Scientist: What surface does this nanobody cover?

Colleague: A patch of strands and neighbouring loops on MazF, an mRNA-cleaving toxin from Pseudonocardiaceae.

Scientist: The target sequence is: MSPLRGEIWDTNRPHLTQVLVVSGGMYNALPDVPQVLVVPVVQDDFPGGWSVAVGEGSFAVVDRISPFRKAWLTKQKRRVDTGALTDVNNALFKILATE

The starting nanobody, numbered sequentially, is: QVQLVESGGGLVQPGGSLRLSCVDSRSGLYLYTPNWYRQAPGKERELVAALLSNKKTHYADSVKGRFTISRDNAKNTVYLQMRDLKPEDTAVYYCNLIDIMFDRRTPWGQGTQVTVSS

In silico complex, binder last:
Amino acid sequence: MSPLRGEIWDTNRPHLTQVLVVSGGMYNALPDVPQVLVVPVVQDDFPGGWSVAVGEGSFAVVDRISPFRKAWLTKQKRRVDTGALTDVNNALFKILATE
Amino acid sequence: QVQLVESGGGLVQPGGSLRLSCVDSRSGLYLYTPNWYRQAPGKERELVAALLSNKKTHYADSVKGRFTISRDNAKNTVYLQMRDLKPEDTAVYYCNLIDIMFDRRTPWGQGTQVTVSS
Repeated sequence: MSPLRGEIWDTNRPHLTQVLVVSGGMYNALPDVPQVLVVPVVQDDFPGGWSVAVGEGSFAVVDRISPFRKAWLTKQKRRVDTGALTDVNNALFKILATE
Repeated sequence: QVQLVESGGGLVQPGGSLRLSCVDSRSGLYLYTPNWYRQAPGKERELVAALLSNKKTHYADSVKGRFTISRDNAKNTVYLQMRDLKPEDTAVYYCNLIDIMFDRRTPWGQGTQVTVSS
């Protein structure tokens, strides 16, 4: 089952426990693409920077968007709400916009 | 290029306490897993404590219940609170950061000497 945008997953990486999937379902479902795009999820009081609250005391660090192997995703934990996804989209647009 | 600076070591009697500090001159400490290592003369460097991105901690068995790792992101500082110190805790203590995305650690600093003797 392919990861879906807006899902928070546990990982098998030694120092990164959770990620938020930010790539869309069409890209995520491609059988010959071994990766999805993610941002790290951390549990910190206020990480600063381009961080977006995603519930349960967690923050998505949007400016650390990165390819991430599908095989490194171990367990789907939850789906963030529509408001959090909107905030992530807005942060990505601001990061990518020419100003 | 970034170099961590450890401090807070010293000479202490058995049963005493010390708090070590480690300062990173760059912002973004929350993007890293801070760790404390130690190295006694003639021995290999060993992991003492780690603070994971989910706030869970890991300690070497020899220090569990006596040492506490913490951080203050606003001050870009990592701490190691050491209580009930023993002669076998004598070592140079190093802090180190591991990038949560790429599993890449920072270069080692000079460390801070902790000496526990009666």

How are changes to it judged?

Colleague: Each design is compared with the incumbent, the best so far. Structures and outcomes alike come from computed models of the interface, not from measurements.

Scientist: The starting binder has no reliable pose, so its contacts are unknown. What does S53I+I100R, in CDR2 and CDR3, do?

Colleague: It scores below the start. The pose remains uncertain, so no contact explains why.

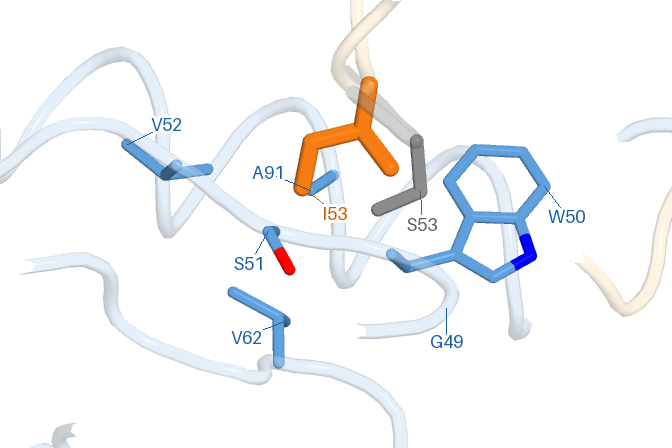
S53I near target W50, S51 and V52, with the old binder laid onto the new pose, the old side chain gray, the new orange and target residues blue. Each close-up shows one of several predicted models, with close polar atoms joined by dashes; some don't hold up in repeat predictions, and the text doesn't count them.

Scientist: And K55Y+M101Y, in the same loops?

Colleague: That is a poorer predicted binder. With these tyrosines it still finds no definite placement, and the start remains the incumbent.

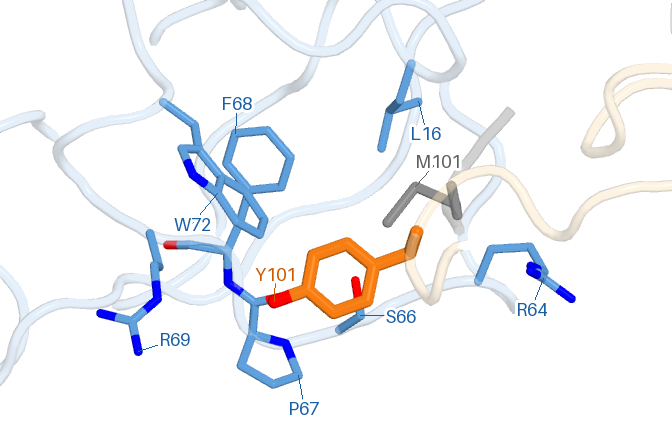
M101Y near target L16, R64 and S66.

Scientist: What about M101Q+D103E, both in CDR3?

Colleague: It comes out far ahead in the prediction and becomes the incumbent, with a defined pose. Q101 lies against target P40 and R64, hydrogen-bonding to R64's backbone and side chain and to S66. E103 forms a salt bridge with target R13 and touches P14. Glutamine's amide offers bonds that methionine cannot, which may help, though both changes share the credit.

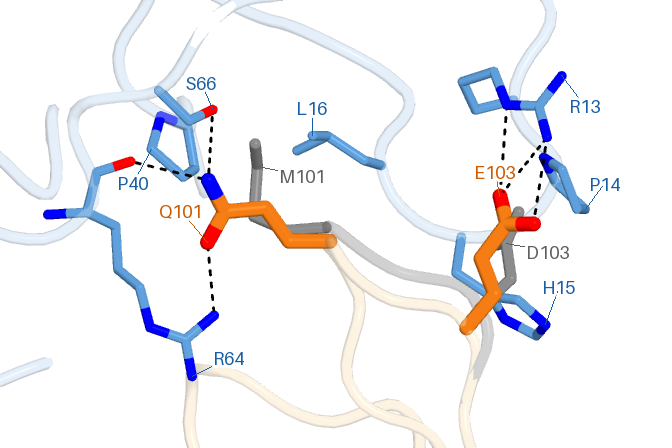
M101Q+D103E with target R13, P14, P40, R64 and S66.

Scientist: In CDR1, Y30 covers target D44, P47, G48 and V61, bonding to G48's backbone. I100 rests on target H15 and L16, pairing backbones with L16. How does Y30A+I100L fare?

Colleague: Far below the incumbent, with no dependable pose. Alanine removes a broad ring and leucine moves a branch point, and either could spoil the fit.

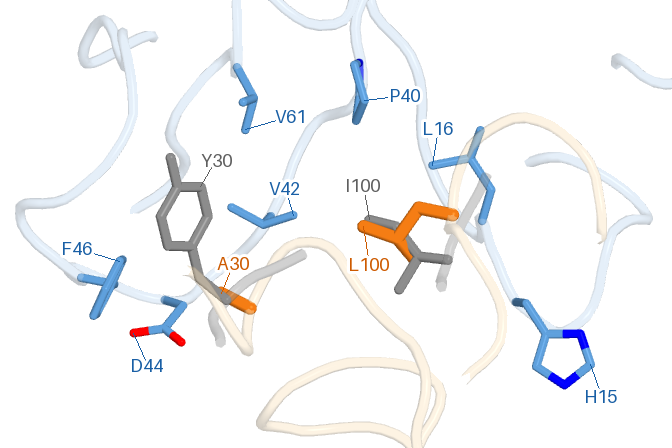
Y30A+I100L with target H15, L16, D44 and V61.

Scientist: S53 hydrogen-bonds to target T17 and H15's backbone, while D99 forms a salt bridge with target R64. What of S53V+D99Y?

Colleague: The prediction puts it far behind and cannot place it reliably. Valine lacks the hydroxyl and tyrosine the charge, so lost polar contacts are a plausible cause.

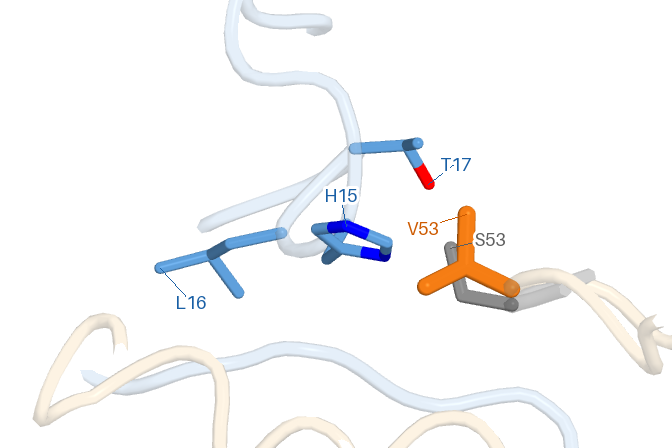
S53V on the earlier pose, near target H15, L16 and T17.

Scientist: D99W+E103M replaces the acids paired with target R64 and R13. What happens?

Colleague: It is a much poorer predicted binder, without a settled pose. Both arginines lose their oppositely charged partners, which hydrophobic side chains probably cannot replace.

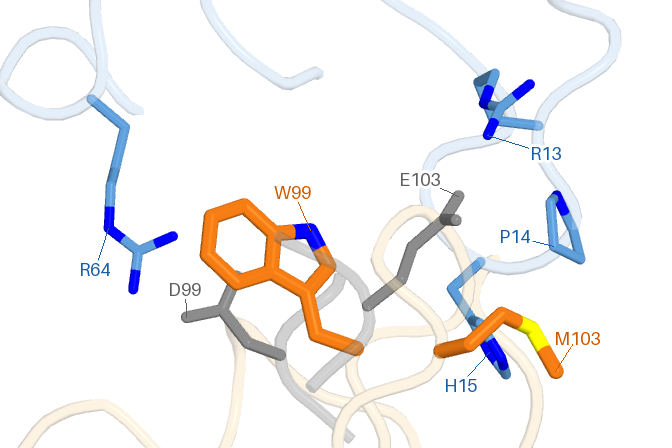
E103M+D99W on the earlier pose, with target R13, P14 and R64.

Scientist: Y30L+I98L alters the tyrosine over target P47 and V61, and a CDR3 isoleucine touching target H15. How does it score?

Colleague: Far below, and the placement becomes uncertain. Leucine stays hydrophobic but lacks tyrosine's flat ring and hydroxyl. Shape may matter at either position.

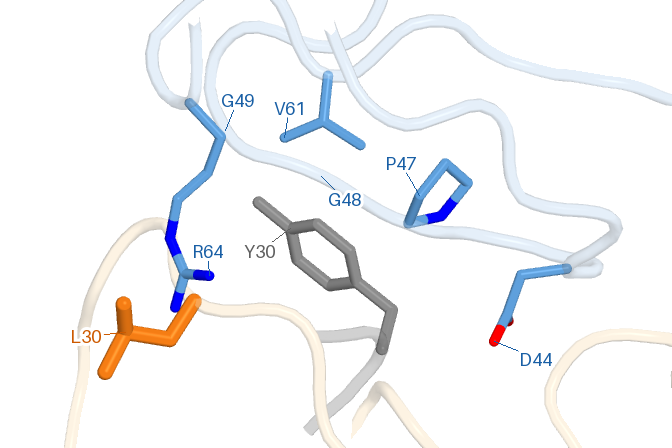
Y30L on the earlier pose, near target D44, P47, G48 and V61.

Scientist: Y32 in CDR1 has no regular target contact, whereas D99 pairs with target R64. What does Y32R+D99F give?

Colleague: A design far behind in the prediction, with its pose unresolved. The lost acid is a likely cause, though the added arginine could contribute.

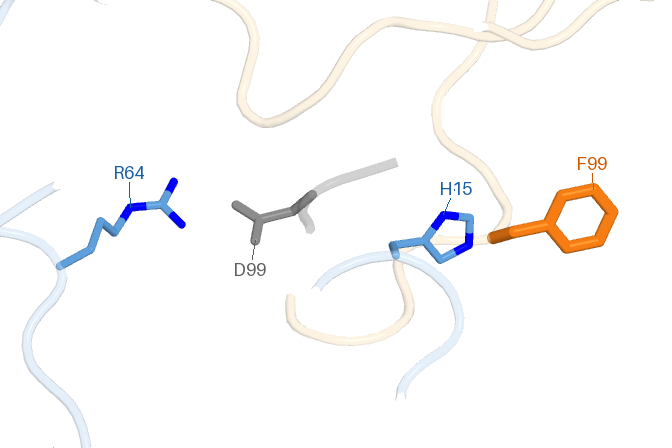
D99F on the earlier pose, near target H15 and R64.

Scientist: K55 touches target Q43 and D44 and forms a salt bridge with D45. What about K55H+D99Y, which also alters R64's partner?

Colleague: It scores far below and has no trustworthy pose. Histidine is shorter than lysine and mostly neutral, so both salt bridges probably go.

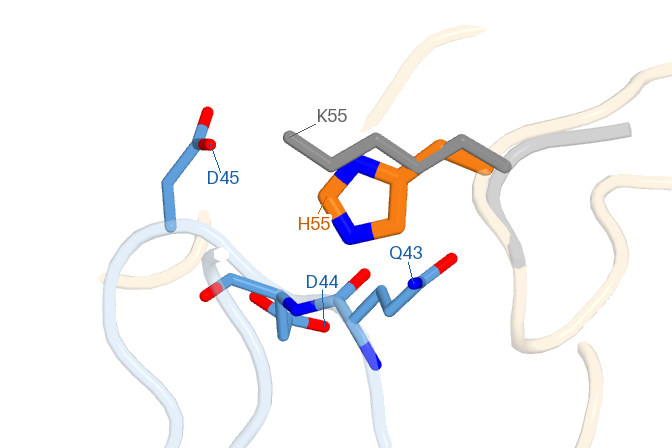
K55H on the earlier pose, beside target Q43, D44 and D45.

Scientist: D99E+F102Y changes that same partner of target R64, plus a CDR3 phenylalanine that grazes R64. Where does it land?

Colleague: Above the incumbent, which it replaces. E99 only brushes target H15 in this model, and Y102 has no consistent contact. The negative charge is kept, but the contacts don't explain the gain.

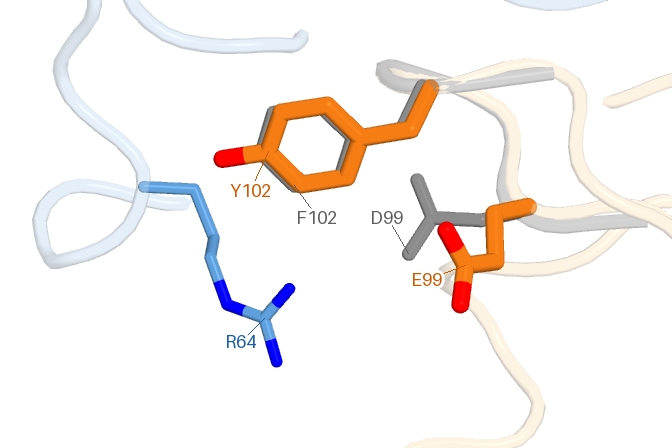
D99E+F102Y near target R64.

Scientist: K55 still meets target Q43 and D45, while R105 in CDR3 makes no lasting contact. How about K55G+R105E?

Colleague: It comes out behind in the prediction. G55 hardly reaches target Q43, and E105 stays out of contact. Losing the salt bridge to D45 may be the cost.

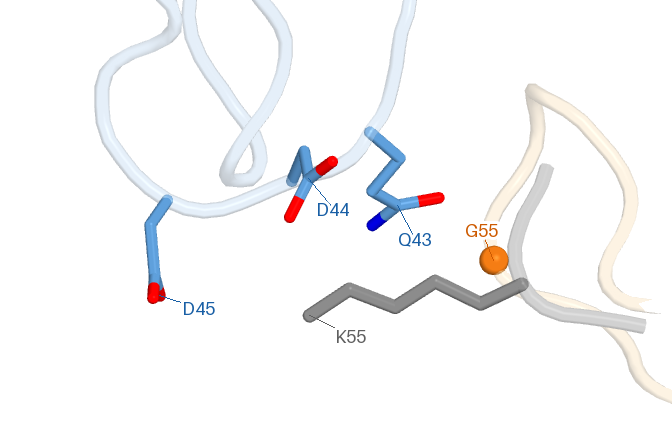
K55G beside target Q43, D44 and D45.

Scientist: And K55G+E99D, replacing that lysine along with the glutamate that brushes target H15?

Colleague: A poorer predicted binder, although D99 regains its salt bridge with target R64. G55 again only skims Q43. Both glycine designs fall behind, suggesting that the lysine helps, though neither isolates it.

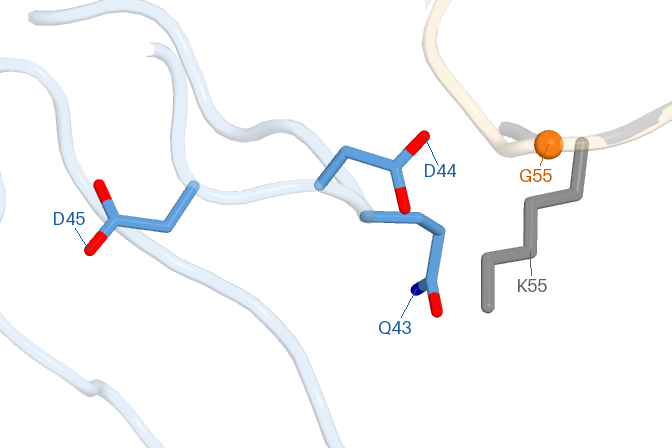
K55G with target Q43, D44 and D45.

Scientist: In CDR1, L31 sits against target V61 and R64, and T33 touches and hydrogen-bonds to target H15. What does L31I+T33I do?

Colleague: It scores far below, losing its defined pose. Isoleucine cannot supply threonine's side-chain hydrogen bond, and its branching may fit poorly at 31.

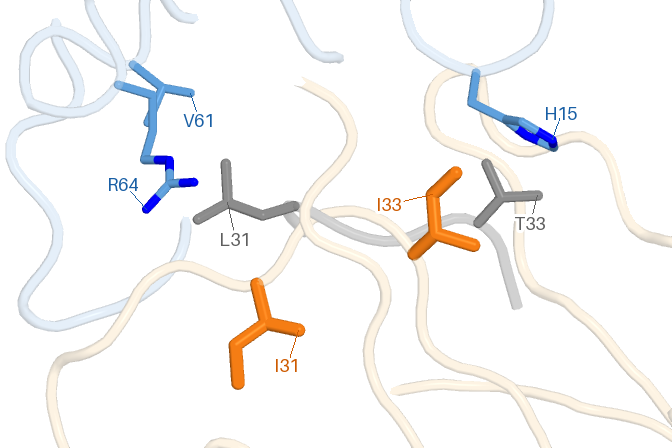
L31I+T33I with target H15, V61 and R64.

Scientist: P34 in CDR1 has no persistent target contact, and N54 in CDR2 leans on target T17. What about P34A+N54D?

Colleague: This better predicted binder becomes the incumbent. D54 hydrogen-bonds to T17, while A34 remains out of contact. E103 now touches target H15, and S53 loses its bond to H15's backbone. Aspartate may accept T17's hydrogen bond better, or removing proline may relax the binder's backbone.

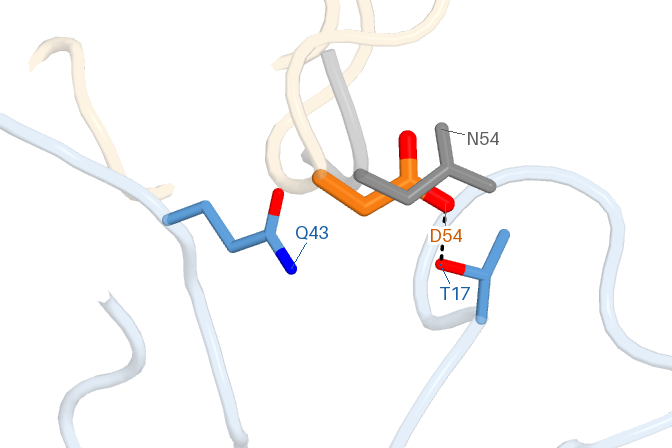
N54D near target T17 and Q43.

Scientist: S53 now lies against target V42 and pairs backbones with Q43. E103 bridges to target R13 and touches P14 and H15. How does S53T+E103D compare?

Colleague: It comes out ahead in the prediction and is carried forward. T53 retains serine's contacts, and D103 keeps R13 and H15 but loses P14. Framework N73 gains contact with target D44, and I100 recovers its backbone bond to L16. Threonine's branching may favor strand pairing while preserving the hydroxyl that valine and isoleucine lack, but the shorter acid could also help.

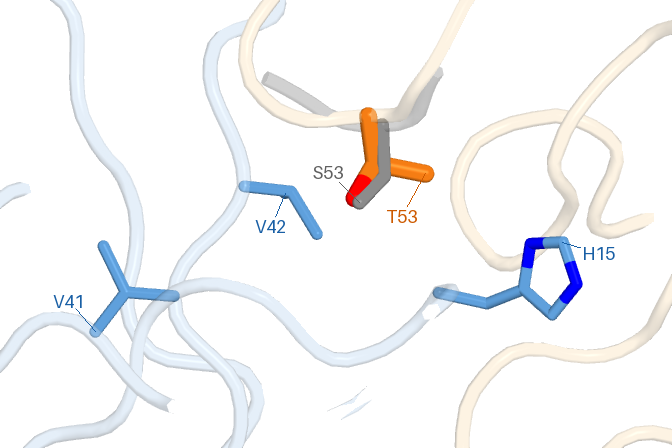
S53T near target H15, V41 and V42.

Scientist: In this incumbent, E99 forms a salt bridge with target R64, while D103 meets R13 and H15. What of E99Q+D103T?

Colleague: It scores far below, with no clear placement. Both replacements are polar, and glutamine nearly matches glutamate's shape, so charge itself seems important in at least one position.

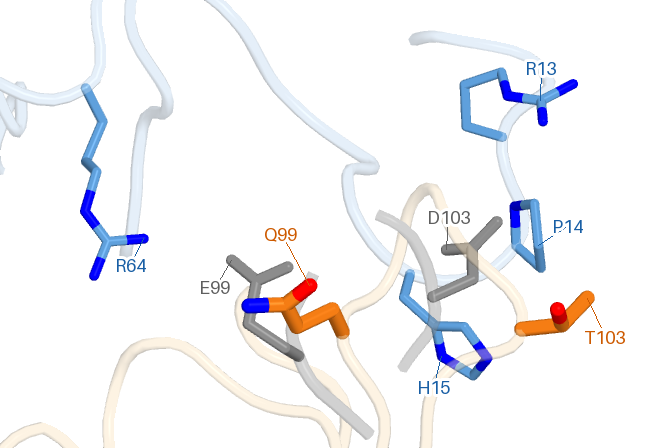
E99Q+D103T on the earlier pose, with target R13, H15 and R64.

Scientist: L31 contacts target V61, and D54 bonds to target T17. What happens with L31D+D54A?

Colleague: It falls far behind in the prediction, and the pose is uncertain. A charge beside hydrophobic V61 is probably costly, and alanine's side chain cannot bond to T17.

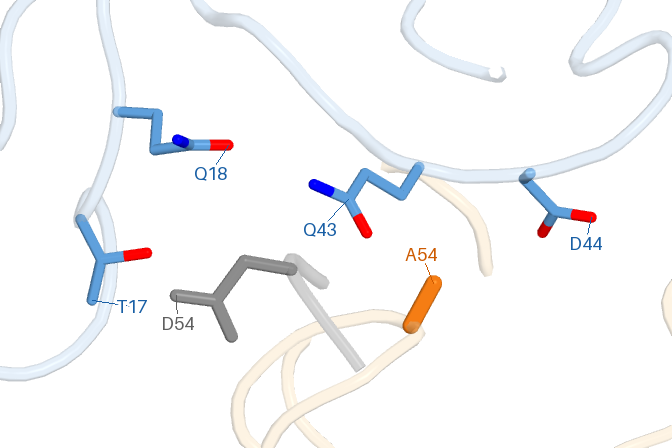
D54A on the earlier pose, near target T17, Q18 and Q43.

Scientist: L31R+I100W alters that leucine on target V61 and the isoleucine on target H15 and L16. How does it do?

Colleague: It is a far poorer predicted binder, lacking a firm pose. Arginine puts a charge by V61, and tryptophan may crowd the backbone pairing with L16.

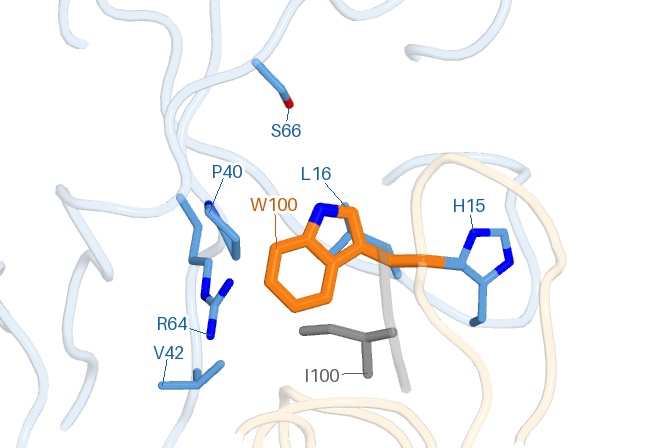
I100W with target H15, L16, P40 and R64.

Scientist: Which design is best overall?

Colleague: The incumbent carrying P34A+S53T+N54D+D99E+M101Q+F102Y, with position 103 back to aspartate. It scores far above the start and has a confidently predicted interface. Its sequence is: QVQLVESGGGLVQPGGSLRLSCVDSRSGLYLYTANWYRQAPGKERELVAALLTDKKTHYADSVKGRFTISRDNAKNTVYLQMRDLKPEDTAVYYCNLIEIQYDRRTPWGQGTQVTVSS

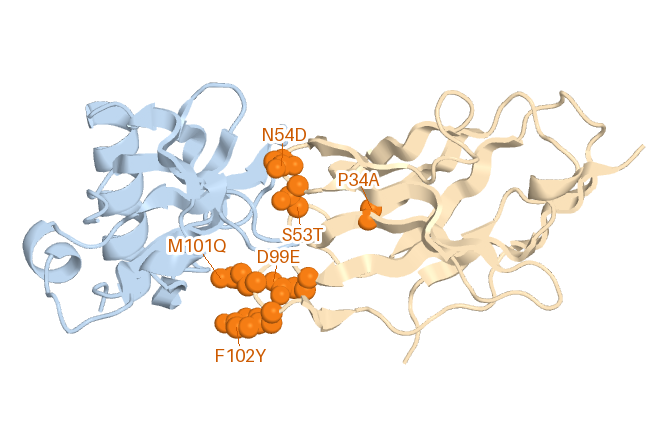
The final complex, with the target pale blue, the binder pale orange and side chains differing from the start as orange spheres.

Scientist: So what does this target want from a binder?

Colleague: The predictions favor acids at binder positions 99 and 103, facing target R64 and R13, and glutamine at 101, bonding to R64 and S66. They favor I98 and I100 against the target's H15 and L16 loop, T33 bonding to H15, and tyrosine at 30 with leucine at 31 over the P47 and V61 patch. In CDR2, they favor a small hydroxyl-bearing residue at 53 beside target V42, aspartate at 54 for T17, and lysine at 55 by Q43. Framework N73 adds a hydrogen bond to target D44.

Because the changes come in pairs, these individual preferences are inferences. The predictions argue against neutralizing the CDR3 acids, shrinking Y30, putting a charge at 31, making 53 purely hydrophobic or trimming 55 to glycine. Even swaps between leucine and isoleucine at 31, 98 and 100 appear only in designs that score far below their incumbent.